# Changing a minibinder against molybdopterin synthase sulfur carrier subunit

The target is the molybdopterin synthase sulfur carrier subunit from Actinomycetota.

Target sequence: MRVAAAALWVDMAVDGIGLLTGRPAGFDREVSPYTGPMAVLRLFASVRVAAGTGKLNIPGNTVGDVLTAASHKFGDEYAGVAANCRVWLNGESADPADAVTDDDEVALLPPVSGG

Starting binder: EPISEEDLRAALKFMLKARKRSPEGLRELLEWAIGQYGARRVYDILRREAENNPRFRRLFEAVREELERAIAAQ

Computed backbone of the complex, before any changes:
């Protein structure tokens, strides 16, 4: 099974009451859809190849959120390449804690290694 | 090679934001692009984009001297 054509999220609260108290339910995700900002993620060179695309919209409140969401979307091969990239926000070097608003551009620039 | 041209066009669009926000950021992005794609390719594609787009013309004017120096140093 199966490809979700839309970004559908489901609260898969774990039955066991102890596991549920914090993680899935305690973070208020059991019934809430994502309503925060969507950034544009730009991927270049080797990280573009690893993702299979050079541009997409990604949810996140911070640069770090955007990067984590992208790694979940594209998988481990992408994540390994992305870990070596410089991260930029709107033309300036960025930190994971930097806030993101709608239509901000986060870019990943792989190191220049000559091929 | 076709991928590198699409990459470069996207990098130039991102540089438009850097030009508006940070001269230091623009310089770093330009140096990265020169290393990634080659100074001649950056120059040629940016010059072509500048013919029909005032934002790219202003970018070309802002980075032209550094590109010419990098080409001459090859």
């Amino acid at each position: 099974m199966r490809v979700a054509a839309a970004a559908l999220w489901v609260d898969m609260a774990v039955d066991g009451i102890g596991l549920l108290t914090g993680r899935p339910a305690g973070f208020d995700r059991e019934v809430s859809p994502y309503t925060g900002p969507m950034a544009v993620l730009r991927l270049f060179a080797s990280v573009r190849v690893a993702a299979g695309t050079g541009k997409l919209n990604i949810p996140g409140n911070t640069v770090g959120d955007v990067l984590t969401a992208a790694s979940h979307k594209f998988g481990d091969e992408y994540a390994g390449v992305a870990a070596n990239c410089r991260v930029w926000l709107n033309g300036e070097s960025a930190d994971p804690a930097d806030a993101v608003t709608d239509d901000d551009e986060v870019a990943l620039l792989p190191p220049v290694s000559g091929g | 090679e076709p991928i590198s041209e699409e990459d470069l066009r996207a990098a130039l669009k991102f540089m438009l934001k850097a030009r508006k926000r940070s001269p230091e950021g623009l310089r770093e992005l330009l140096e990265w692009a020169i290393g990634q794609y080659g100074a001649r390719r950056v120059y040629d594609i940016l010059r072509r984009e500048a013919e029909n787009n005032p934002r790219f013309r202003r970018l070309f004017e802002a980075v032209r001297e550094e590109l010419e120096r990098a080409i001459a140093a090859q």

All structures and binding outcomes here are computed predictions, not experimental measurements.

## Variant 1

Predicted binding after changing glutamate 6 to aspartate, lysine 17 to phenylalanine, serine 22 to tyrosine and tryptophan 32 to phenylalanine is much weaker. No reliable pose emerges. One possible cause lies in binder helix 2, where phenylalanine cannot reproduce Trp32's hydrogen bond to the target's Pro110 backbone. The parent sequence, meaning the best design so far, is replaced only when a variant beats it.

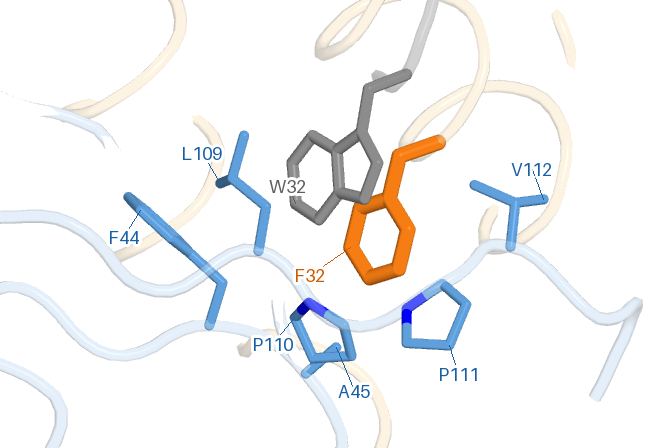
Tryptophan 32 (old, gray) to phenylalanine (new, orange), overlaid on the parent's pose beside target Phe44, Leu109 and Pro110 (blue). Only one of the repeated predictions is pictured each time, with dashes for its possible hydrogen bonds; a bond that most other predictions lack is treated as absent in the text.

## Variant 2

Against the parent sequence, isoleucine 3 to leucine, phenylalanine 14 to leucine, glutamate 28 to leucine and glutamine 36 to phenylalanine give inferior predicted binding. In binder helix 1, Phe14 rests against target Trp88, Gly91 and Ala107, whereas the smaller leucine only grazes that area. Binder Asp7 also loses its hydrogen bond to target Ala45.

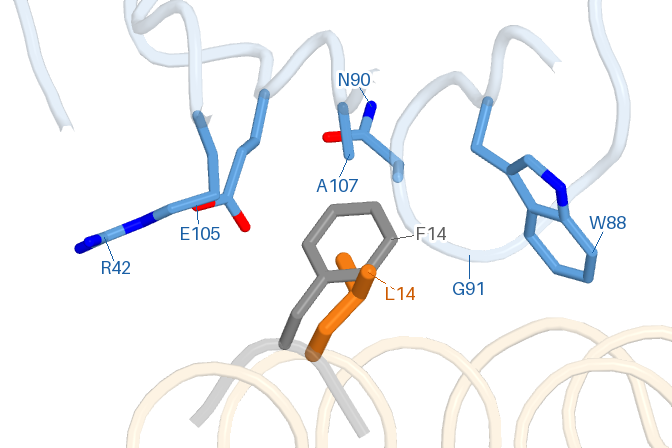
Phenylalanine 14 to leucine, near target Trp88, Gly91 and Ala107.

## Variant 3

Predicted affinity with isoleucine 3 to glutamate and arginine 21 to lysine goes up, and both changes carry forward. In helix 1, Lys21 settles against target Glu92, which arginine only brushes, while binder Lys17 gains a salt bridge to target Glu105. Lysines plausibly suit this acidic patch. Binder Glu3 makes no lasting contact.

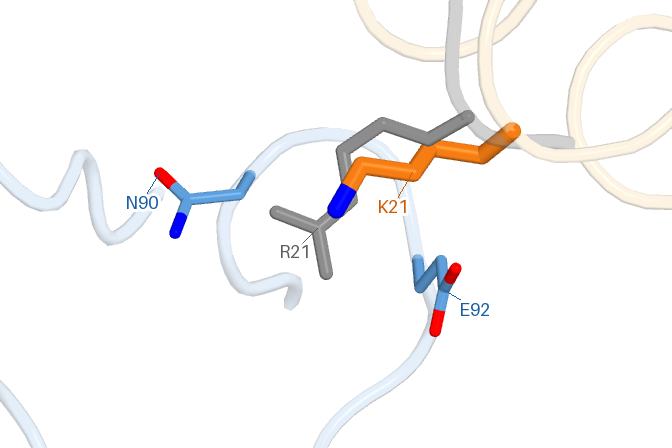
Arginine 21 to lysine, beside target Asn90 and Glu92.

## Variant 4

Modelled binding after aspartate 7 to methionine and alanine 18 to histidine is much weaker. Both sit in helix 1. Methionine gives up the salt bridge to target Arg48 and the backbone hydrogen bond to Ala45. Histidine's new hydrogen bonds to target Asn90 and Glu105 apparently cannot compensate.

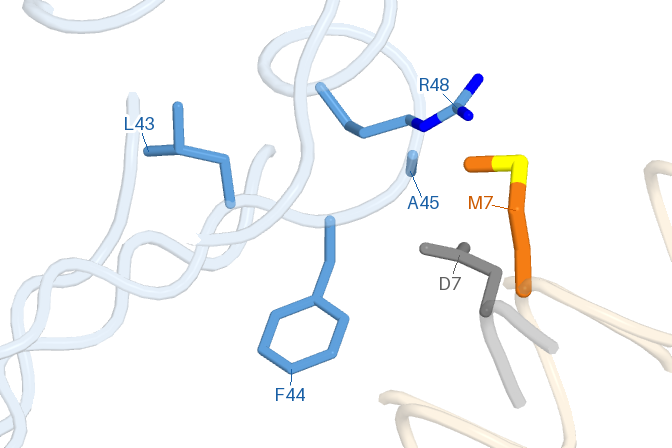
Aspartate 7 to methionine, near target Phe44, Ala45 and Arg48.

## Variant 5

Glutamate 1 to leucine, serine 4 to glutamate and alanine 18 to threonine leave predicted binding inferior to the parent's. Only threonine contacts the target, adding a hydrogen bond to its Gly91 backbone, while binder Ala10 loses target Arg42. The branched side chain may nudge helix 1 out of place.

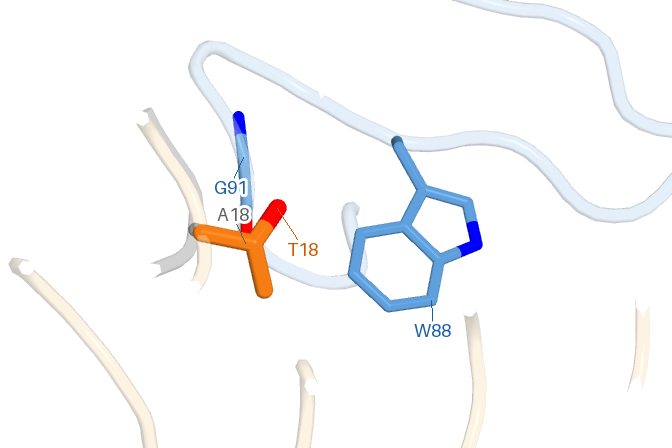
Alanine 18 to threonine, beside target Trp88 and Gly91.

## Variant 6

Predicted affinity with aspartate 7 to glutamate, alanine 11 to glycine and tyrosine 37 to glutamine drops sharply. Glutamate keeps the salt bridge to target Arg48 but not the Ala45 hydrogen bond, and all three positions loosen or lose contact with target Phe44. Glycine may also destabilize helix 1.

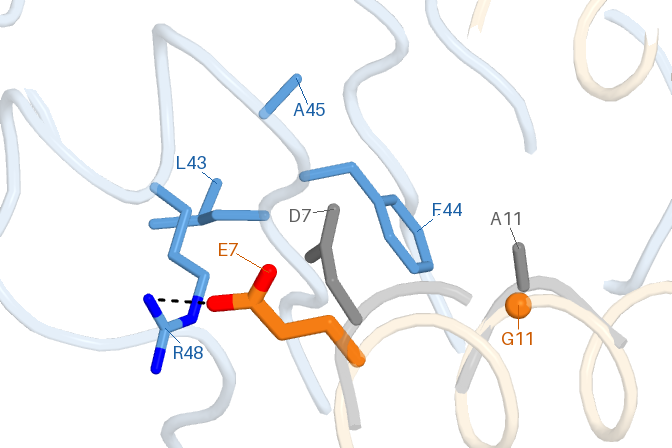
Aspartate 7 to glutamate and alanine 11 to glycine, near target Phe44 and Arg48.

## Variant 7

Binding after glycine 35 to leucine and glutamine 36 to tryptophan is predicted to be much weaker. Both helix 2 side chains now lean on target Val112, while binder Ala10 loses target Arg42. These contacts do not readily explain so large a drop.

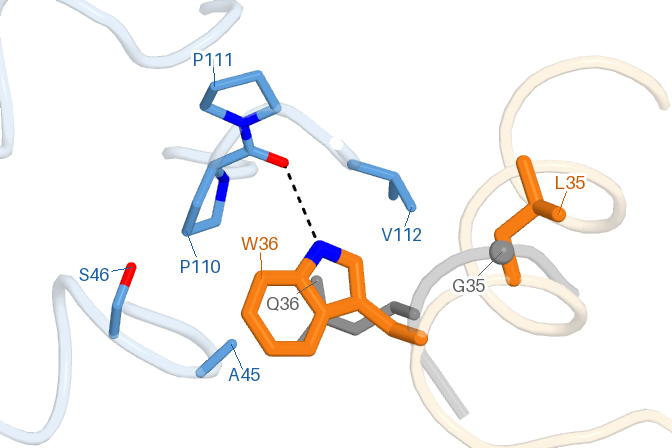
Glycine 35 to leucine and glutamine 36 to tryptophan, near target Ala45 and Val112.

## Variant 8

Compared with the parent sequence, aspartate 7 to glutamate, phenylalanine 14 to leucine, arginine 19 to alanine and isoleucine 45 to leucine give superior predicted binding. All four are kept. Here Glu7 holds both target Arg48 and the Ala45 backbone, Leu14 rests on target Ala107 alone, and the other two make no stable contact. The contacts leave the gain unexplained. Glu7 and Leu14 each appear in an earlier losing variant, so the accompanying changes matter.

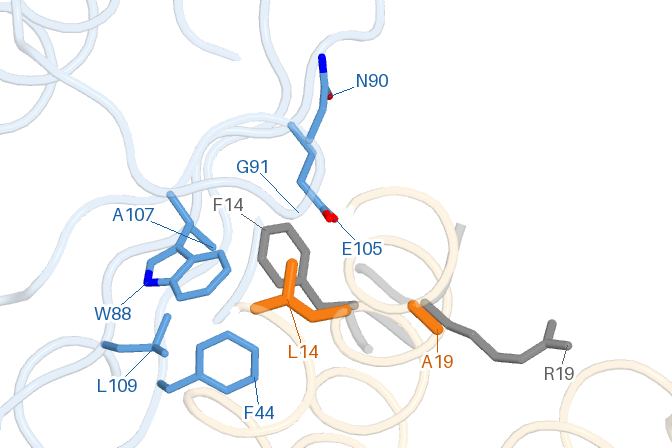
Phenylalanine 14 to leucine and arginine 19 to alanine, with target Trp88 and Ala107.

## Variant 9

Predicted affinity with alanine 10 to glutamine, lysine 17 to glutamate, lysine 21 to leucine and leucine 29 to glutamate falls steeply. The binder's placement becomes uncertain. Likely costs include removing the lysines that pair with target Glu105 and Glu92, and putting a charge where leucine covers target Trp88.

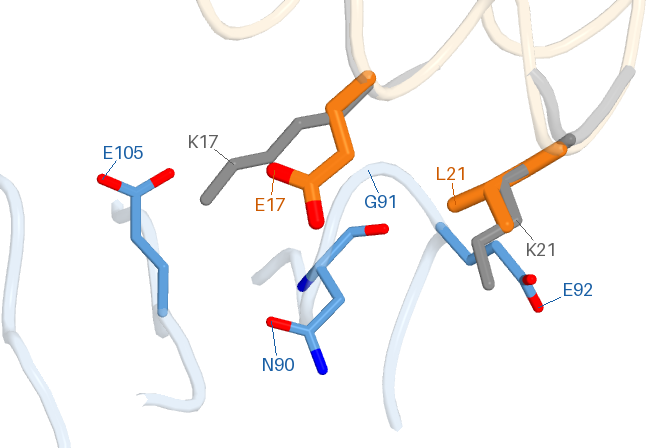
Lysine 17 to glutamate and lysine 21 to leucine, overlaid on the parent's pose near target Glu92 and Glu105.

## Variant 10

Computed binding after proline 2 to tryptophan, alanine 10 to leucine and tryptophan 32 to glutamine is much weaker. Gln32 hydrogen-bonds to target Trp88 but loses Phe44, Arg86 and the Pro110 backbone, suggesting that the broad indole ring is hard to replace. Binder position 10 also loses target Arg42.

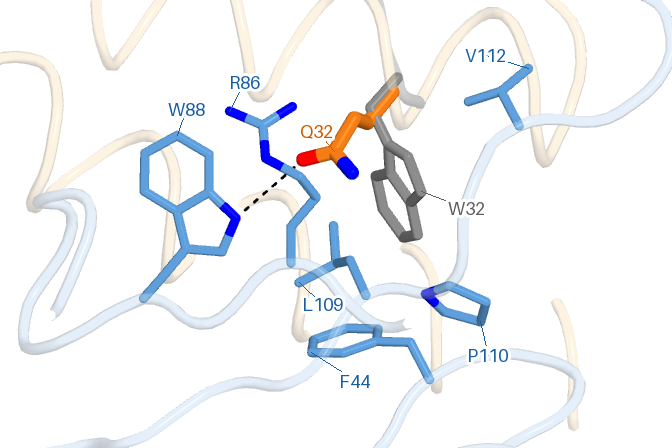
Tryptophan 32 to glutamine, among target Phe44, Trp88 and Pro110.

## Variant 11

Set against the parent sequence, glutamate 1 to threonine with alanine 18 to lysine gives far inferior predicted binding. Position 1 stays off the interface, while lysine reaches target Trp88 and hydrogen-bonds to Gly91. Despite those additions, a long side chain probably fits poorly against this target loop.

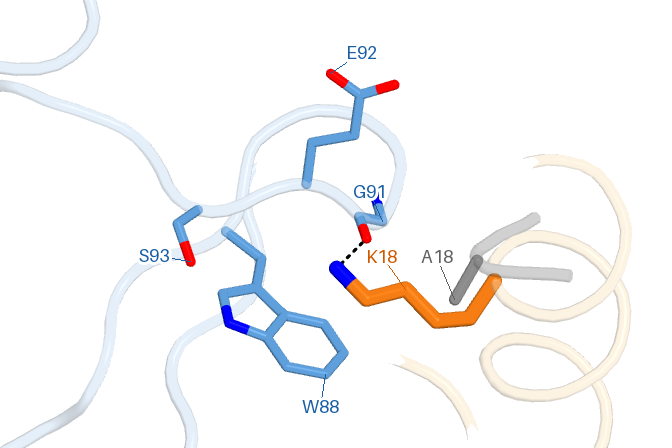
Alanine 18 to lysine, beside target Trp88 and Gly91.

## Variant 12

Predicted affinity with alanine 18 to tyrosine, leucine 29 to tyrosine and tyrosine 37 to leucine goes down sharply. There is no dependable pose to inspect, but the new rings may crowd target Gly91 and Trp88, where the smaller parent residues sit.

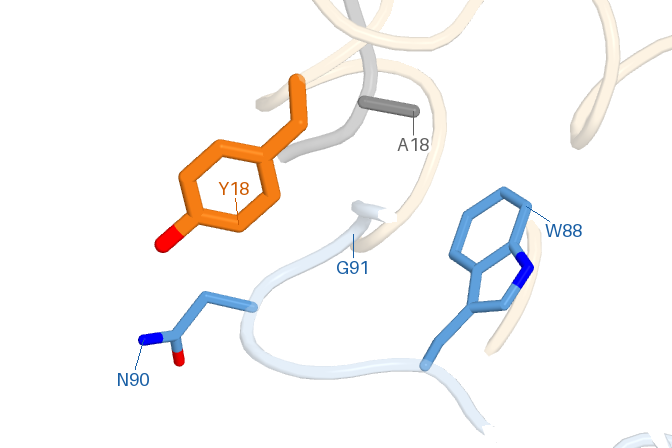
Alanine 18 to tyrosine, with target Trp88, Asn90 and Gly91.

## Variant 13

Binding after alanine 10 to glutamate, glutamate 28 to leucine and glutamine 36 to arginine is expected to be much weaker. Glu10 gains a salt bridge to target Arg42, but uncharged Leu28, in helix 2, cannot keep the one to target Arg86. Binder Lys21 also loses its bridge to target Glu92, so the trade looks unfavorable.

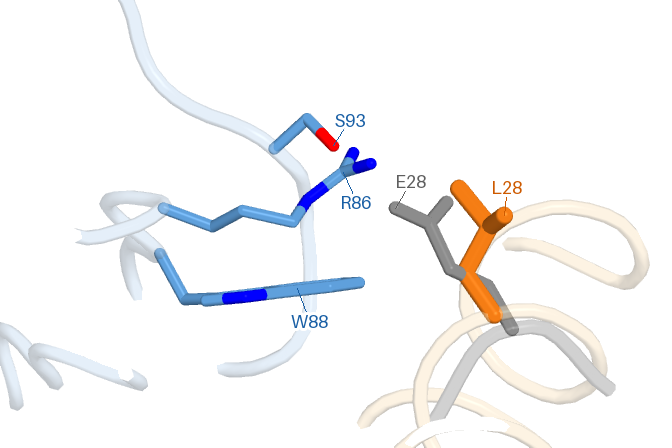
Glutamate 28 to leucine, beside target Arg86 and Trp88.

## Variant 14

Glutamate 1 to serine, alanine 18 to glycine and glycine 25 to alanine make predicted binding superior to the parent's, and all three carry forward. Serine stays off the interface, Gly18 only skims target Gly91, and Ala25 in helix 2 now meets target Trp88. Removing one methyl group and adding another may seat the helices better, since binder Leu14 also gains target Leu109.

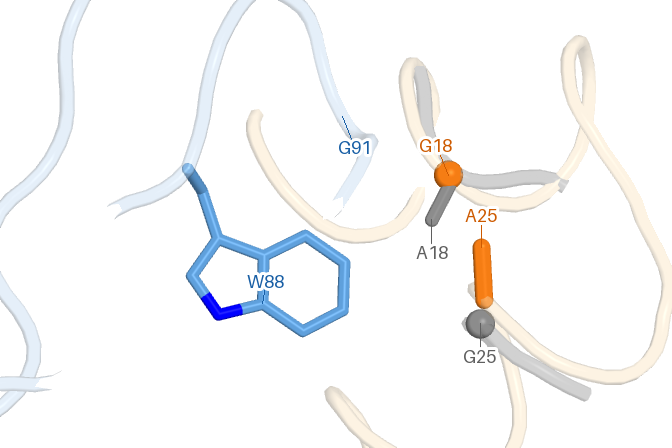
Alanine 18 to glycine and glycine 25 to alanine, near target Trp88 and Gly91.

## Variant 15

Predicted affinity with glutamate 6 to arginine, glutamate 7 to aspartate, alanine 39 to proline and valine 42 to threonine stays about the same, so the parent sequence stands. Asp7 reproduces glutamate's contacts with target Phe44, Ala45 and Arg48, suggesting either acid serves. The other changed positions have no persistent target contact.

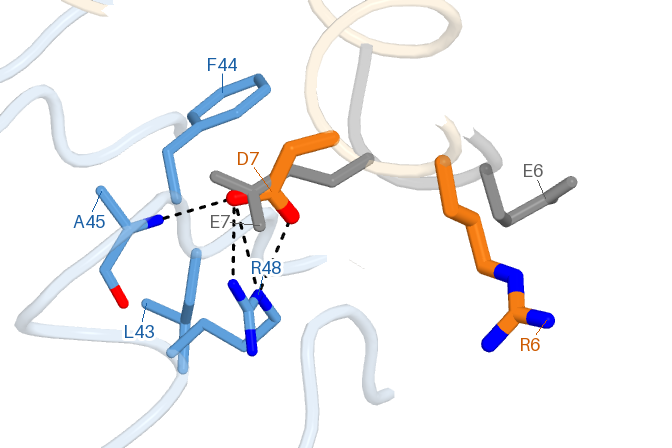
Glutamate 6 to arginine and glutamate 7 to aspartate, with target Phe44 and Arg48.

## Variant 16

Modelled binding after glutamate 7 to leucine, lysine 17 to tyrosine, lysine 21 to arginine and alanine 25 to valine is much weaker. The binder cannot be placed reliably. Leucine can neither pair with target Arg48 nor accept Ala45's hydrogen bond through its side chain, which probably contributes.

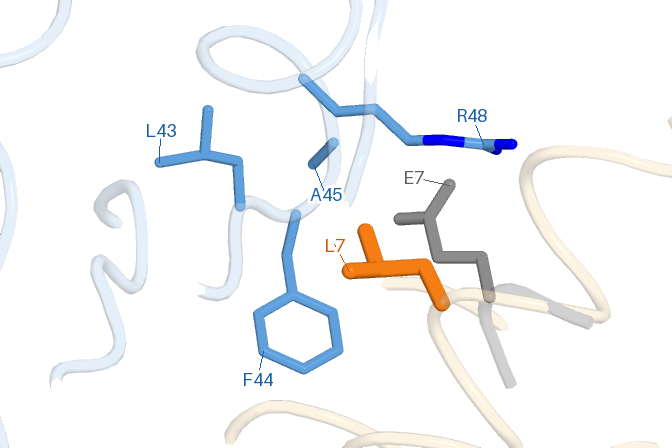
Glutamate 7 to leucine, overlaid on the parent's pose near target Ala45 and Arg48.

## Variant 17

Relative to the parent sequence, glutamate 7 to glutamine, leucine 14 to alanine, glutamate 28 to isoleucine and glutamine 36 to phenylalanine give far inferior predicted binding. The salt bridges to target Arg48 and Arg86 vanish, and alanine falls short of target Phe44, Ala107 and Leu109. Phenylalanine's added contact with the target's Pro110 to Val112 loop seems a poor exchange.

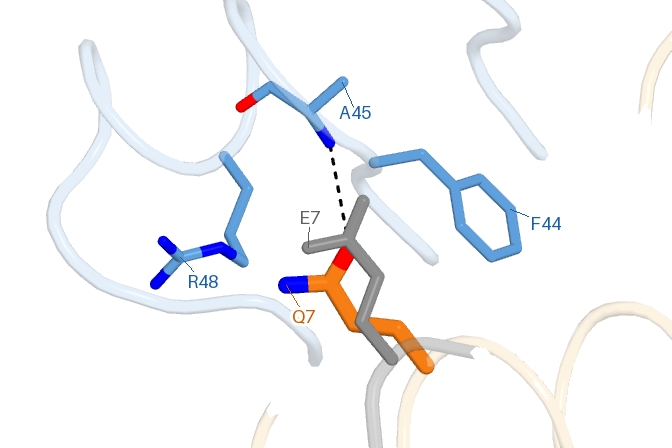
Glutamate 7 to glutamine, beside target Phe44, Ala45 and Arg48.

## Variant 18

Predicted affinity with leucine 14 to glutamate, lysine 21 to alanine, leucine 29 to proline and glycine 35 to lysine falls sharply. Glu14 pairs with target Arg42 but sits near the like charge of target Glu105, and Ala21 loses target Glu92. Proline may also distort helix 2.

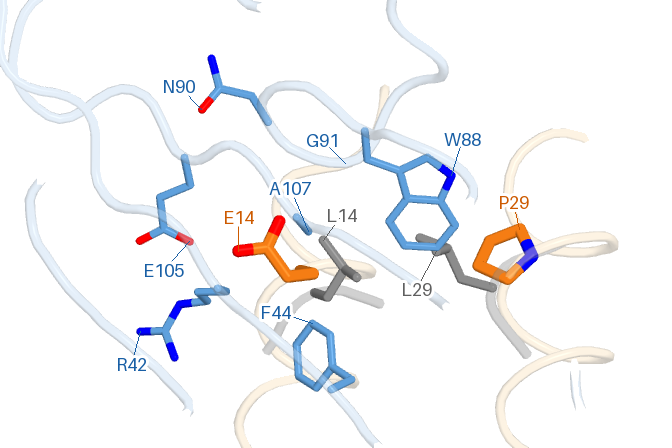
Leucine 14 to glutamate and leucine 29 to proline, near target Arg42, Trp88 and Glu105.

## What the predictions favor

Variant 14 is the best design overall, with far stronger predicted binding than the starting binder.

Final binder: SPESEEELRAALKLMLKGAKKSPEALRELLEWAIGQYGARRVYDLLRREAENNPRFRRLFEAVREELERAIAAQ

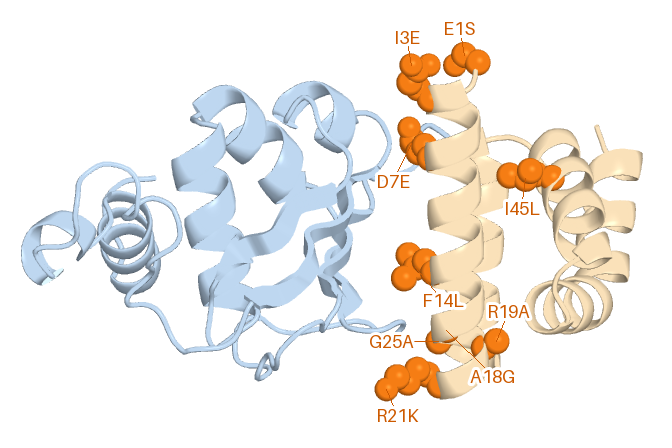
The final complex, with the target pale blue, the binder pale orange and side chains that differ from the start as orange spheres.

Every variant combines changes, so individual preferences are inferences. On binder helix 1, the predictions favor an acid at position 7 for target Arg48 and the Ala45 backbone, and alanines at 10 and 11 against target Phe44. They also favor a sizeable hydrophobe at 14 over target Ala107, glycine or alanine at 18 facing target Gly91, and lysines at 17 and 21 near target Asn90, Glu92 and Glu105.

On helix 2, they favor Ala25 and Leu29 against target Trp88, Glu28 paired with target Arg86, and Gln36 on target Ala45. Binder Trp32 covers target Phe44 and Leu109 while hydrogen-bonding to the Pro110 backbone.

The changes to avoid, on these predictions, are neutralizing binder positions 7 or 28, enlarging 18, replacing Trp32, putting acids at 14 or 29, and adding bulk at 35 or 36, even when new contacts appear.